Mutating an antibody Fv against a bacterial lipoprotein

The starting antibody covers a surface of the lipoprotein that combines strands bearing charged side chains, neighbouring loops and a hydrophobic C-terminal tail. VL lies mainly over the strands, and VH reaches the tail and nearby loops. All structures and binding effects described here are computed, and none is measured.

Target sequence: MRSLPWFLLVAACGPADADGVATADVVGVRVTGDAGAYTFAVSVRSDETGCDRYADWWEVLSADGSLVYRRVLDHSHPGEQPFERDGGPVQIAADERVLVRAHLSPDGYGGEGMEGTVADGFVSIEPAPGFALDLATEPPLPAGCLF

Starting Fv: VH: QVQLVQSGAEVKKPGSSVKVSCKASGGSFGKAETGWVRQAPGQGLEWVGSVNFDRGRTNYARKFQGRVTITADKSSNIAYMELTSLRFEDTAVYYCARAGEYDDDSSSPPDDGDRLVWGQGTTVTVSS VL: QSALTQPPSASGSPGQSVTISCTGTYNGLSYVGSVSWYQQHAGKVPKLMIFEGRYLASGVPDRFSGSKSGNTASLTVSGLQAEDEADYYCSSRSDDAVTTVFGGGTKLTVL

In silico complex, binder last:
């Protein structure tokens, strides 16, 4: 009877405890076009300060963590929050389940995403910790921040 | 206010090299991408390549791959573009450009795209 | 060759509207992504006018506007003035997100 692990669980970091940690959150997904060539208009809210910290892409992932499409963002958005940027063609079927998430330079992934299908719509989720983190080094990667 | 000051005009022979400098004055390059764009006489703008000071990445247009080297010296606030094996068609004005200083105070909306700063251009003439 | 196609020239009389197109043919893309528009007067450095297809850069008159539809971006200059006579370039990243492409440019003449 040496330890009762549940007594040792101090309130760990959650979204509220991580308020000091900068994130880029996907807060909306709107889709137009036809299957195999969708245009995604993705709304992002991010803790931006300028080129030193900004959302540098949003992306669409398949359920297995493969990159389907990445919209690289060329500039910061500190005064435009939330912001919406479109991208495509996103080459998926209407019933294909995908995750839409954003990346913050330099802080990485860690914000809210949205998951669903074009046919059924998208709902907010917290992606599993560590999910497809290796995509942060996969092309296309930003050349830099223009402003 | 940041200004980009480029090195002076150069006249070069075919097969030689040129190295153009771009110094940030009144500020620093910061973490922003610094790009190089050229314009041949009577022609349009053409992207040559870029460097990201923070990440140490360089990227080159395919047509210049193997002939261009873009570097940056953080300590001096100078970016360089070197183009080798010069040809007559490399005759152009070469510009550097980068994001200007961003004011992060909240006195006005900061969503302002006018912070892109251009150097004055460096004329490179390739002549026999 | 350019992946962004612009007409080589456009013209209008003072007070008219002129639209300059920029059509993406690089990799057969069905949209133009982060499209920027630059103005260049003769002998001057380029100036950013529009970014992300539609947002005015600071200090740019609102008679300049931008739009995107499919793989075509458009720059419209309404209420045309003599000082609008310049070369206009569209620009975007390629789908590798690191290479930048300029359109061939459009010379706008004010008649």
């Amino acid at each position: 009877m040496r330890s009762l692990p549940w007594f040792l669980l101090v309130a760990a970091c959650g979204p509220a405890d991580a308020d000091g940690v900068a994130t880029a959150d996907v807060v909306g997904v709107r889709v137009t076009g036809d299957a195999g060539a969708y245009t995604f208009a993705v709304s992002v809210r991010s803790d931006e300060t300028g080129c030193d910290r900004y959302a540098d892409w949003w992306e669409v992932l398949s359920a297995d963590g493969s990159l389907v499409y990445r919209r690289v963002l060329d500039h910061s958005h500190p005064g435009e929050q939330p912001f919406e940027r479109d991208g495509g063609p996103v080459q998926i079927a209407a019933d294909e389940r995908v995750l839409v998430r954003a990346h913050l330079s330099p802080d990485g992934y860690g914000g809210e995403g949205m998951e669903g299908t074009v046919a059924d719509g998208f709902v907010s989720i917290e992606p599993a910790p560590g999910f497809a983190l290796d995509l942060a080094t996969e092309p296309p990667l930003p050349a830099g921040c223009l402003f | 206010q940041v200004q980009l000051v480029q090195s002076g005009a150069e006249v070069k022979k075919p097969g030689s090299s040129v190295k153009v400098s771009c110094k940030a004055s009144g500020g620093s390059f910061g973490k922003a991408e610094t790009g190089w764009v050229r314009q041949a006489p009577g022609q349009g703008l053409e992207w040559v390549g870029s460097v990201n000071f923070d990440r140490g990445r360089t990227n080159y247009a395919r047509k210049f791959q193997g002939r261009v080297t873009i570097t940056a010296d953080k300590s001096s606030n100078i970016a360089y573009m070197e183009l080798t094996s010069l040809r007559f068609e490399d005759t152009a004005v070469y510009y550097c450009a980068r994001a200007g200083e961003y004011d992060d105070d909240s006195s006005s909306p900061p969503d302002d795209g006018d912070r892109l700063v251009w150097g004055q251009g460096t004329t490179v003439t390739v002549s026999s | 060759q350019s992946a962004l196609t612009q007409p080589p020239s456009a013209s209008g009389s003072p007070g008219q509207s002129v639209t300059i197109s920029c059509t993406g043919t690089y990799n057969g893309l069905s949209y133009v992504g982060s499209v920027s528009w630059y103005q260049q007067h003769a002998g001057k450095v380029p100036k950013l006018m529009i970014f992300e297809g539609r947002y005015l850069a600071s200090g740019v008159p609102d008679r300049f506007s931008g739009s995107k539809s499919g793989n075509t971006a458009s720059l419209t200059v309404s209420g045309l003035q003599a000082e609008d006579e310049a070369d206009y370039y569209c620009s975007s990243r390629s789908d590798d997100a690191v290479t930048t492409v300029f359109g061939g440019g459009t010379k706008l003449t004010v008649l």

Numbering is sequential along each chain. Binder residues are marked VH or VL, and unmarked residues belong to the target. Each variant is compared with the reference, the best design so far.

Variant 1 is VL p.Leu29Val/p.Arg93Leu. VL Leu29 in CDR-L1 grazes Pro89, and VL Arg93 in CDR-L3 forms a salt bridge with Asp74. In short, binding is predicted to be far worse. No reliable binding arrangement emerges. Leucine cannot pair with a carboxylate, a plausible cause, although the two mutations are not separated.

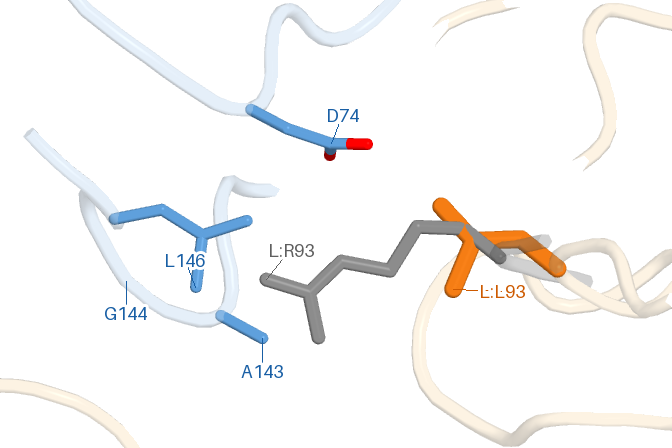
VL p.Arg93Leu near Asp74 and Leu146, with the old side chain gray, the new one orange and target residues blue. The close-ups each come from a single predicted structure, whose polar contacts are dashed; a bond that most other predictions lack is treated as absent in the text.

Variant 2, VL p.Tyr55Lys, replaces a CDR-L2 tyrosine that hydrogen-bonds to Glu80. I read the prediction as a large loss for binding. The Fv finds no convincing position. Lysine might seem to suit a glutamate, but it gives up the ring and may bring positive charge too near Arg85.

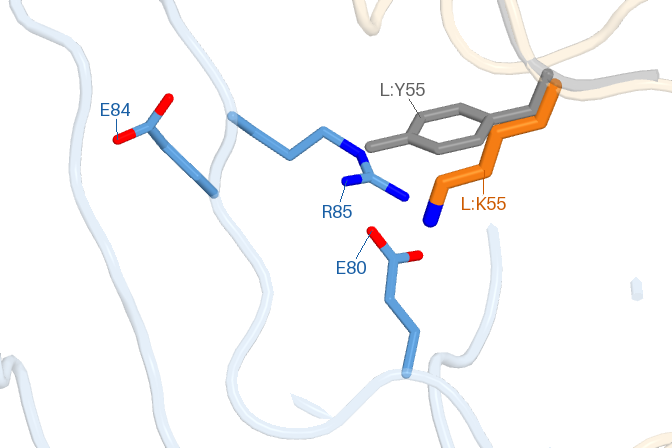
VL p.Tyr55Lys overlaid on the reference pose, with Glu80, Glu84 and Arg85.

Variant 3 combines VH p.Glu33Trp/p.Asp111His with VL p.Glu52Gln. VH Glu33 in CDR-H1 lies against Ala143 and Gly144 and bonds backbone to backbone with Cys145, while VH Asp111 has no stable contact. VL Glu52 in CDR-L2 forms salt bridges with Arg71 and Arg85. Of the two designs, the reference is predicted to bind far better. The modelled complex is uncertain, and either added bulk beside the tail or lost charge beside the arginines could be responsible.

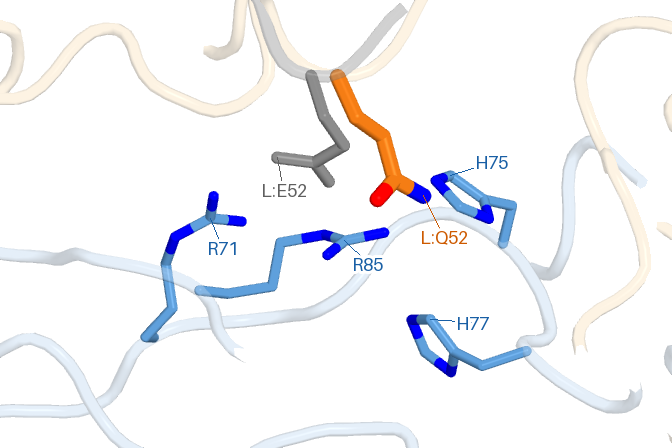
VL p.Glu52Gln overlaid on the reference pose, with Arg71, His75 and Arg85.

Variant 4, VL p.Ser34Ala/p.Arg93Pro, changes two partners of Asp74: the hydrogen-bonding serine of CDR-L1 and the salt-bridging arginine. With these mutations, the complex is expected to weaken greatly. No dependable pose is found. Neither new side chain can donate a hydrogen bond, and proline may also distort CDR-L3.

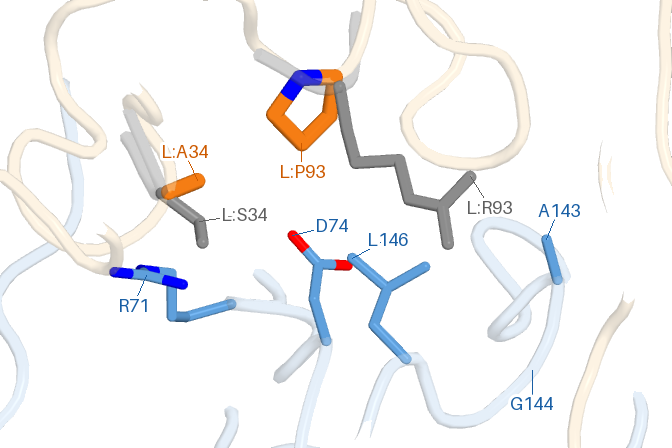
VL p.Ser34Ala/p.Arg93Pro overlaid on the reference pose, with Arg71 and Asp74.

Variant 5, VL p.Ser34Arg, changes only the serine bonded to Asp74. The computed verdict is sharply reduced binding. The Fv again cannot be placed with confidence. Arginine could in principle pair with Asp74, but it is probably too large for this site, which also borders the positive Arg71.

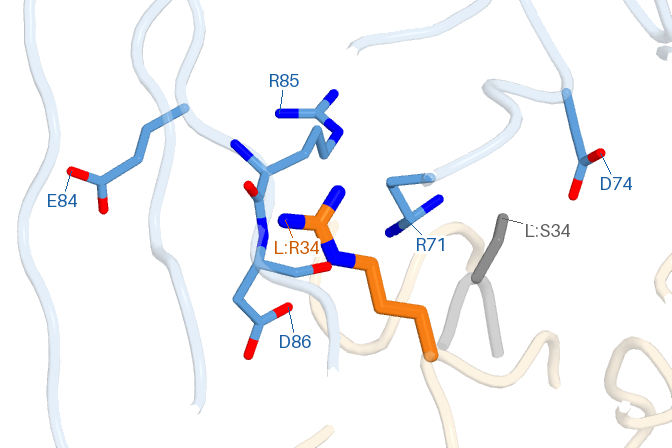
VL p.Ser34Arg overlaid on the reference pose, with Arg71 and Asp74.

Variant 6 is VL p.Arg93Val/p.Ala97Gly, altering the arginine paired with Asp74 and a CDR-L3 alanine resting on Val72. Put briefly, much worse binding is predicted. There is no trustworthy pose to inspect. Every replacement of VL Arg93 has fared badly, which suggests that it matters, though each came with a second mutation.

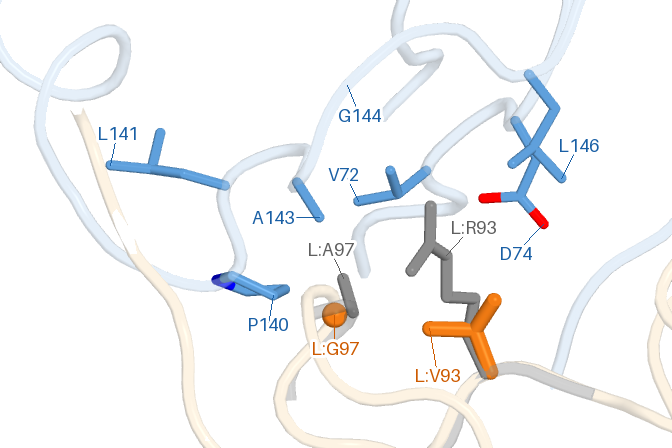
VL p.Arg93Val/p.Ala97Gly overlaid on the reference pose, with Val72, Asp74 and Leu141.

Variant 7 combines VH p.Asp54Ile with VL p.Gly28Asp/p.Val98Ser. VH Asp54 in CDR-H2 and VL Gly28 in CDR-L1 make no lasting contact, and VL Val98 in CDR-L3 rests on Ala143. As I see it, this is a predicted gain, and the variant becomes the reference. VL Asp28 hydrogen-bonds to Tyr69 and the Gly88 backbone, VL Ser98 only brushes Ala143, and VH Ile54 makes no stable contact. VL Ser30 also reaches Asp86 and Gly87. Firmer anchoring of CDR-L1 may outweigh losses elsewhere, including the salt bridge from VL Glu52 to Arg71, but no single mutation can be credited.

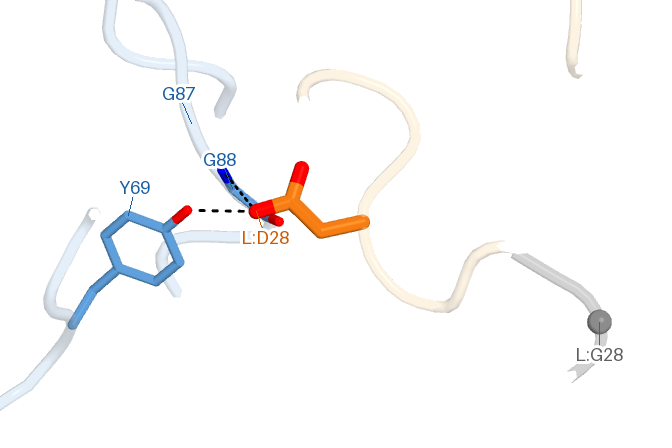
VL p.Gly28Asp with Tyr69, Gly87 and Gly88, the old binder overlaid on the new pose.

Variant 8, VL p.Thr100Arg, replaces a CDR-L3 threonine with no regular target partner. Between reference and variant, the better predicted binder is the variant, which is carried forward. The arginine hydrogen-bonds to the Gly144 backbone and lies against Leu146. The pose shifts, bringing VH Glu33 and framework VH Trp47 onto Leu146 too. Arginine probably suits the tail because its long stem offers packing surface while its tip reaches the backbone.

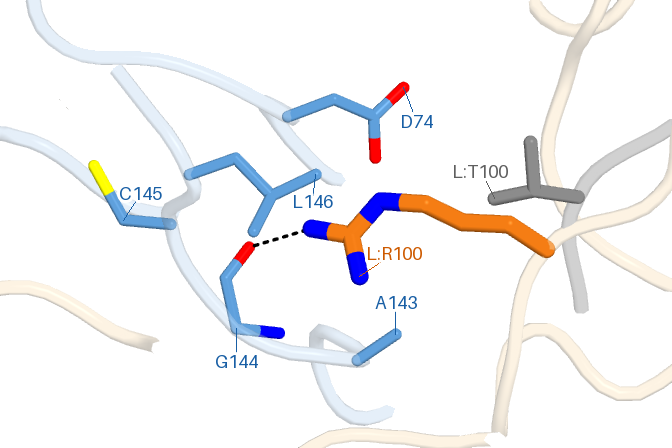
VL p.Thr100Arg with Asp74, Gly144 and Leu146.

Variant 9, VH p.Phe29Tyr, adds a hydroxyl to a CDR-H1 residue that has no steady hold on the target. Owing to this mutation, the complex is predicted to weaken. The tyrosine finds no partner either, so the contacts leave the result unexplained.

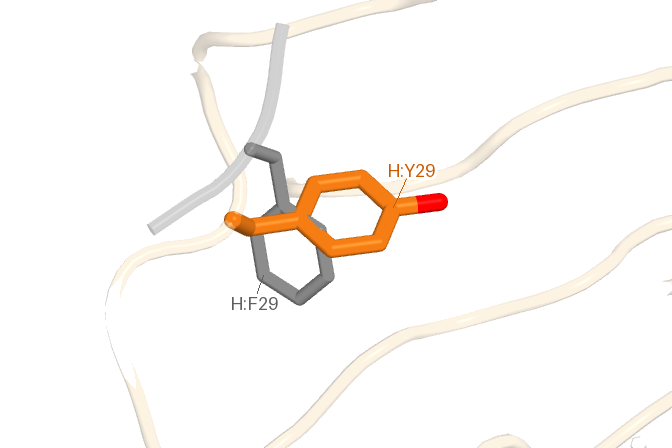
VH p.Phe29Tyr, with no target residue near enough to draw.

Variant 10 combines VH p.Tyr102Val with VL p.Asp28Gln/p.Glu52Gln. VH Tyr102 in CDR-H3 rests on Pro78, and VL Asp28 bonds to Tyr69. In the current reference, VL Glu52 pairs with both Arg71 and Arg85 and hydrogen-bonds to His75. The modelled verdict is greatly reduced binding. No credible pose results. As in variant 3, neutralising VL Glu52 is a suspect, but it is not tested alone.

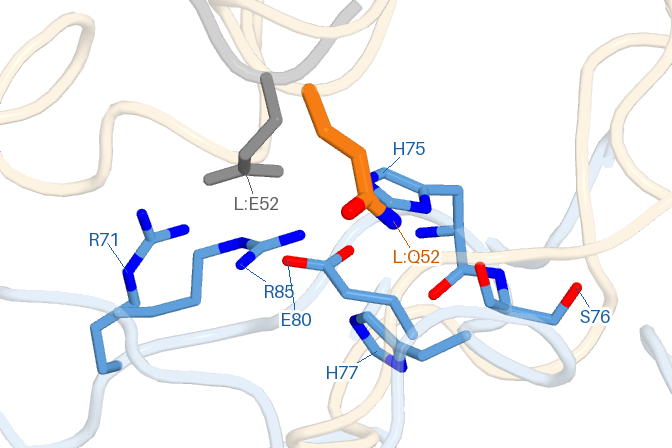
VL p.Glu52Gln overlaid on the reference pose, with Arg71, His75 and Arg85.

Variant 11, VL p.Ser34Met, replaces the serine, which now hydrogen-bonds to both Arg71 and Asp74. The short version is a prediction of far worse binding. Methionine touches Arg71 but makes neither bond, and VL Asp28 loses Tyr69. Taken with the alanine and arginine variants, this suggests a site for a side chain that is both small and polar.

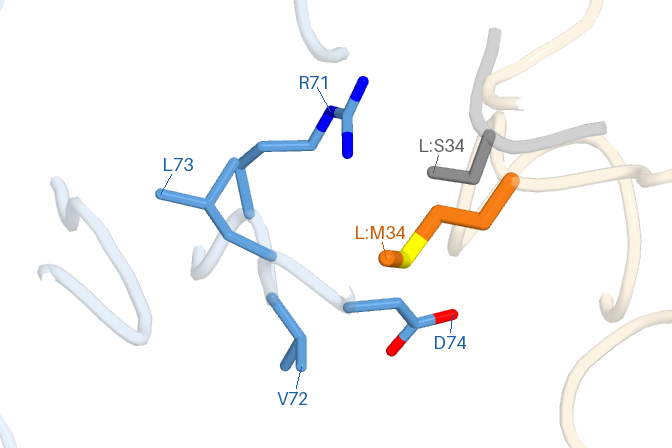
VL p.Ser34Met with Arg71, Val72 and Asp74.

Variant 12, VH p.Glu33Gln, changes a glutamate that lies along Gly144, Cys145 and Leu146 and hydrogen-bonds to the Cys145 backbone. To my eye, the computed result is a heavy loss. Glutamine keeps the bond, but it no longer touches Leu146, and neither do VH Trp47 and VH Leu116. The carboxylate may help organise the pocket around the tail, since an amide of similar shape does not substitute for it.

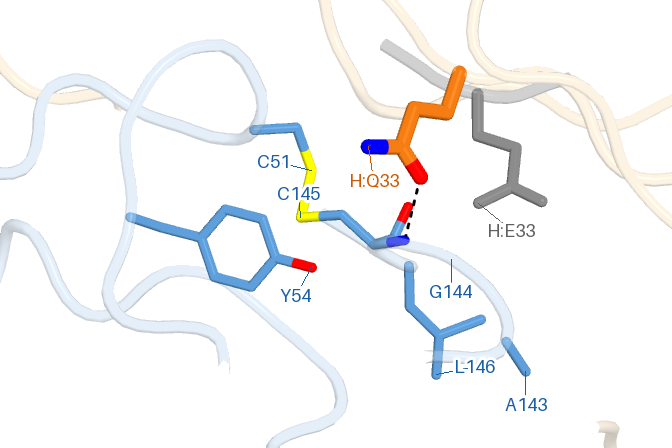
VH p.Glu33Gln with Gly144, Cys145 and Leu146.

Variant 13, VH p.Lys31Leu, replaces a CDR-H1 lysine lying against Asp52. Of the pair, the reference is expected to bind much better. Leucine still touches Asp52, while VL Ser34 loses its bond to Arg71. A positive group may be preferred beside the aspartate, but the contacts hardly explain so large an effect.

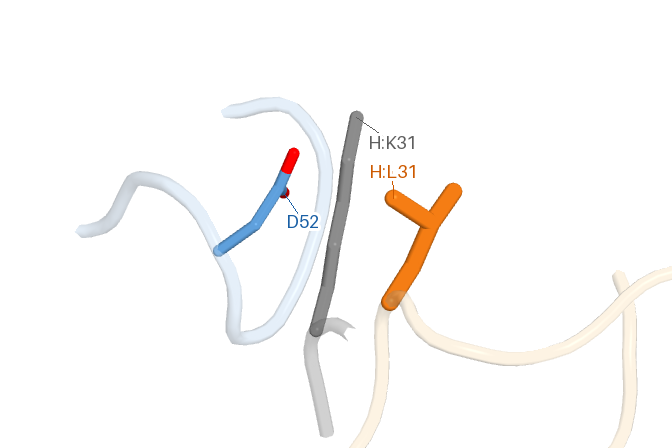
VH p.Lys31Leu with Asp52.

Variant 14 is VL p.Leu29Val/p.Gly33Glu, both in CDR-L1. VL Leu29 now lies against Thr39 and Asp86 through Gly88, with a backbone bond to Gly88, and VL Gly33 just reaches Arg71. Through these mutations the complex is predicted to strengthen, giving a new reference. VL Val29 makes no stable contact. VL Glu33, however, hydrogen-bonds to Tyr69 and the Gly88 backbone, bonds through its own backbone to Arg71, and packs against Arg71 and Gly87. VL Asp28 gives up its bond to Tyr69, while VL Glu52 gains contacts with Leu73 and Asp74. The new glutamate seems to take over the anchoring of CDR-L1, though its effect is not isolated. The valine, also present in variant 1, appears tolerable in this setting.

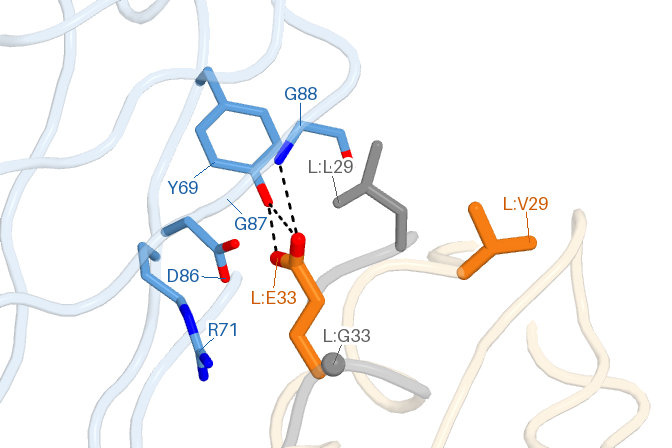
VL p.Leu29Val/p.Gly33Glu with Tyr69, Arg71 and Gly88, the old binder overlaid on the new pose.

Variant 15 combines VH p.Glu33Ser with VL p.Tyr55Lys. The glutamate holds Cys145, and the tyrosine now packs against Arg85 and hydrogen-bonds to Asp86. The predicted verdict is much reduced binding. Serine keeps the Cys145 backbone bond, and lysine forms a salt bridge with Glu80 but sits near the like charge of Arg85. The pose shifts, parting VH Trp47 from Leu146 and VH Arg115 from Phe147. Both positions have already responded badly to single mutations, so either may contribute.

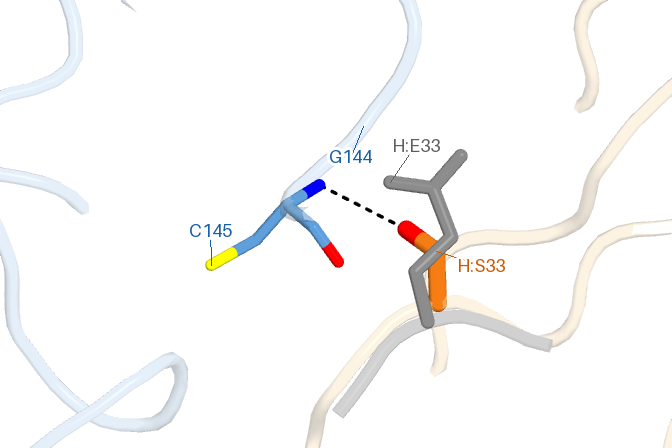
VH p.Glu33Ser with Gly144 and Cys145, the old binder overlaid on the new pose.

Variant 16 combines VH p.Phe29Tyr/p.Arg115Ser with VL p.Tyr55Lys. VH Phe29 has no stable contact, VH Arg115 in CDR-H3 rests on Phe147, and VL Tyr55 holds Arg85 and Asp86. In brief, far worse binding is predicted. Neither new VH residue engages the target, and the lysine again pairs with Glu80 close to Arg85. The pose moves, and VL Glu33 loses Tyr69 and Arg71. The new salt bridge apparently cannot repay these losses.

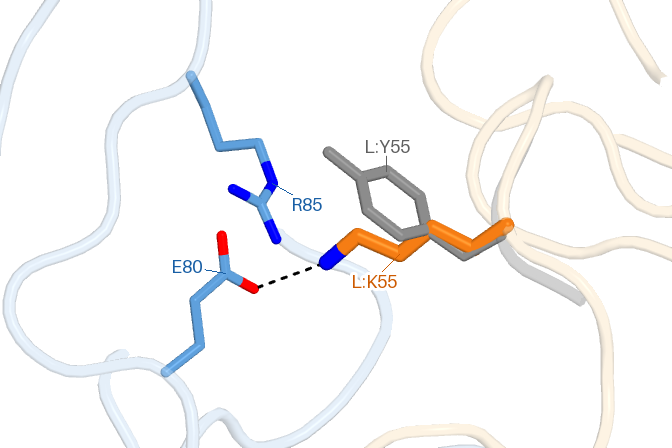
VL p.Tyr55Lys with Glu80 and Arg85, the old binder overlaid on the new pose.

The best design is variant 14, carrying VH p.Asp54Ile and VL p.Gly28Asp/p.Leu29Val/p.Gly33Glu/p.Val98Ser/p.Thr100Arg. It is predicted to bind far better than the starting Fv, and its interface is modelled with confidence.

Final Fv: VH: QVQLVQSGAEVKKPGSSVKVSCKASGGSFGKAETGWVRQAPGQGLEWVGSVNFIRGRTNYARKFQGRVTITADKSSNIAYMELTSLRFEDTAVYYCARAGEYDDDSSSPPDDGDRLVWGQGTTVTVSS VL: QSALTQPPSASGSPGQSVTISCTGTYNDVSYVESVSWYQQHAGKVPKLMIFEGRYLASGVPDRFSGSKSGNTASLTVSGLQAEDEADYYCSSRSDDASTRVFGGGTKLTVL

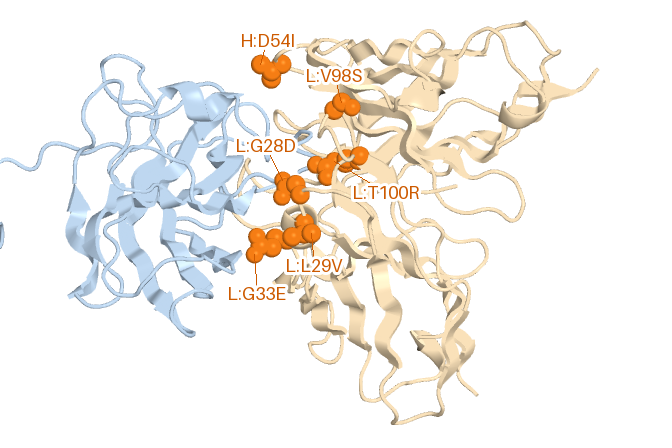
The final complex, with the target pale blue, the binder pale orange and side chains that differ from the start as orange spheres.

The predictions favor a binder that holds both the tail and the strands. At the tail, they favor enclosing Leu146 with VH Trp47, VH Leu116 and VL Arg100, and Phe147 with VH Ala99, VH Arg115, VL Leu48 and VL Phe51. Glutamate at VH 33 and arginine at VL 100 supply hydrogen bonds to the tail's backbone. On the strands, the preferred side chains are glutamate at VL 33 for Tyr69 and Gly88, glutamate at VL 52 for His75 and Arg85, and tyrosine at VL 55 for Arg85 and Asp86.

The predictions also favor keeping lysine at VH 31 beside Asp52 and phenylalanine at VH 29. Serine at VL 34 and arginine at VL 93 look worth retaining too, although neither bonds to Asp74 in the final model. The changes to avoid are bulk at VL 34, lysine at VL 55 and loss of the carboxylate at VH 33 or, less certainly, at VL 52.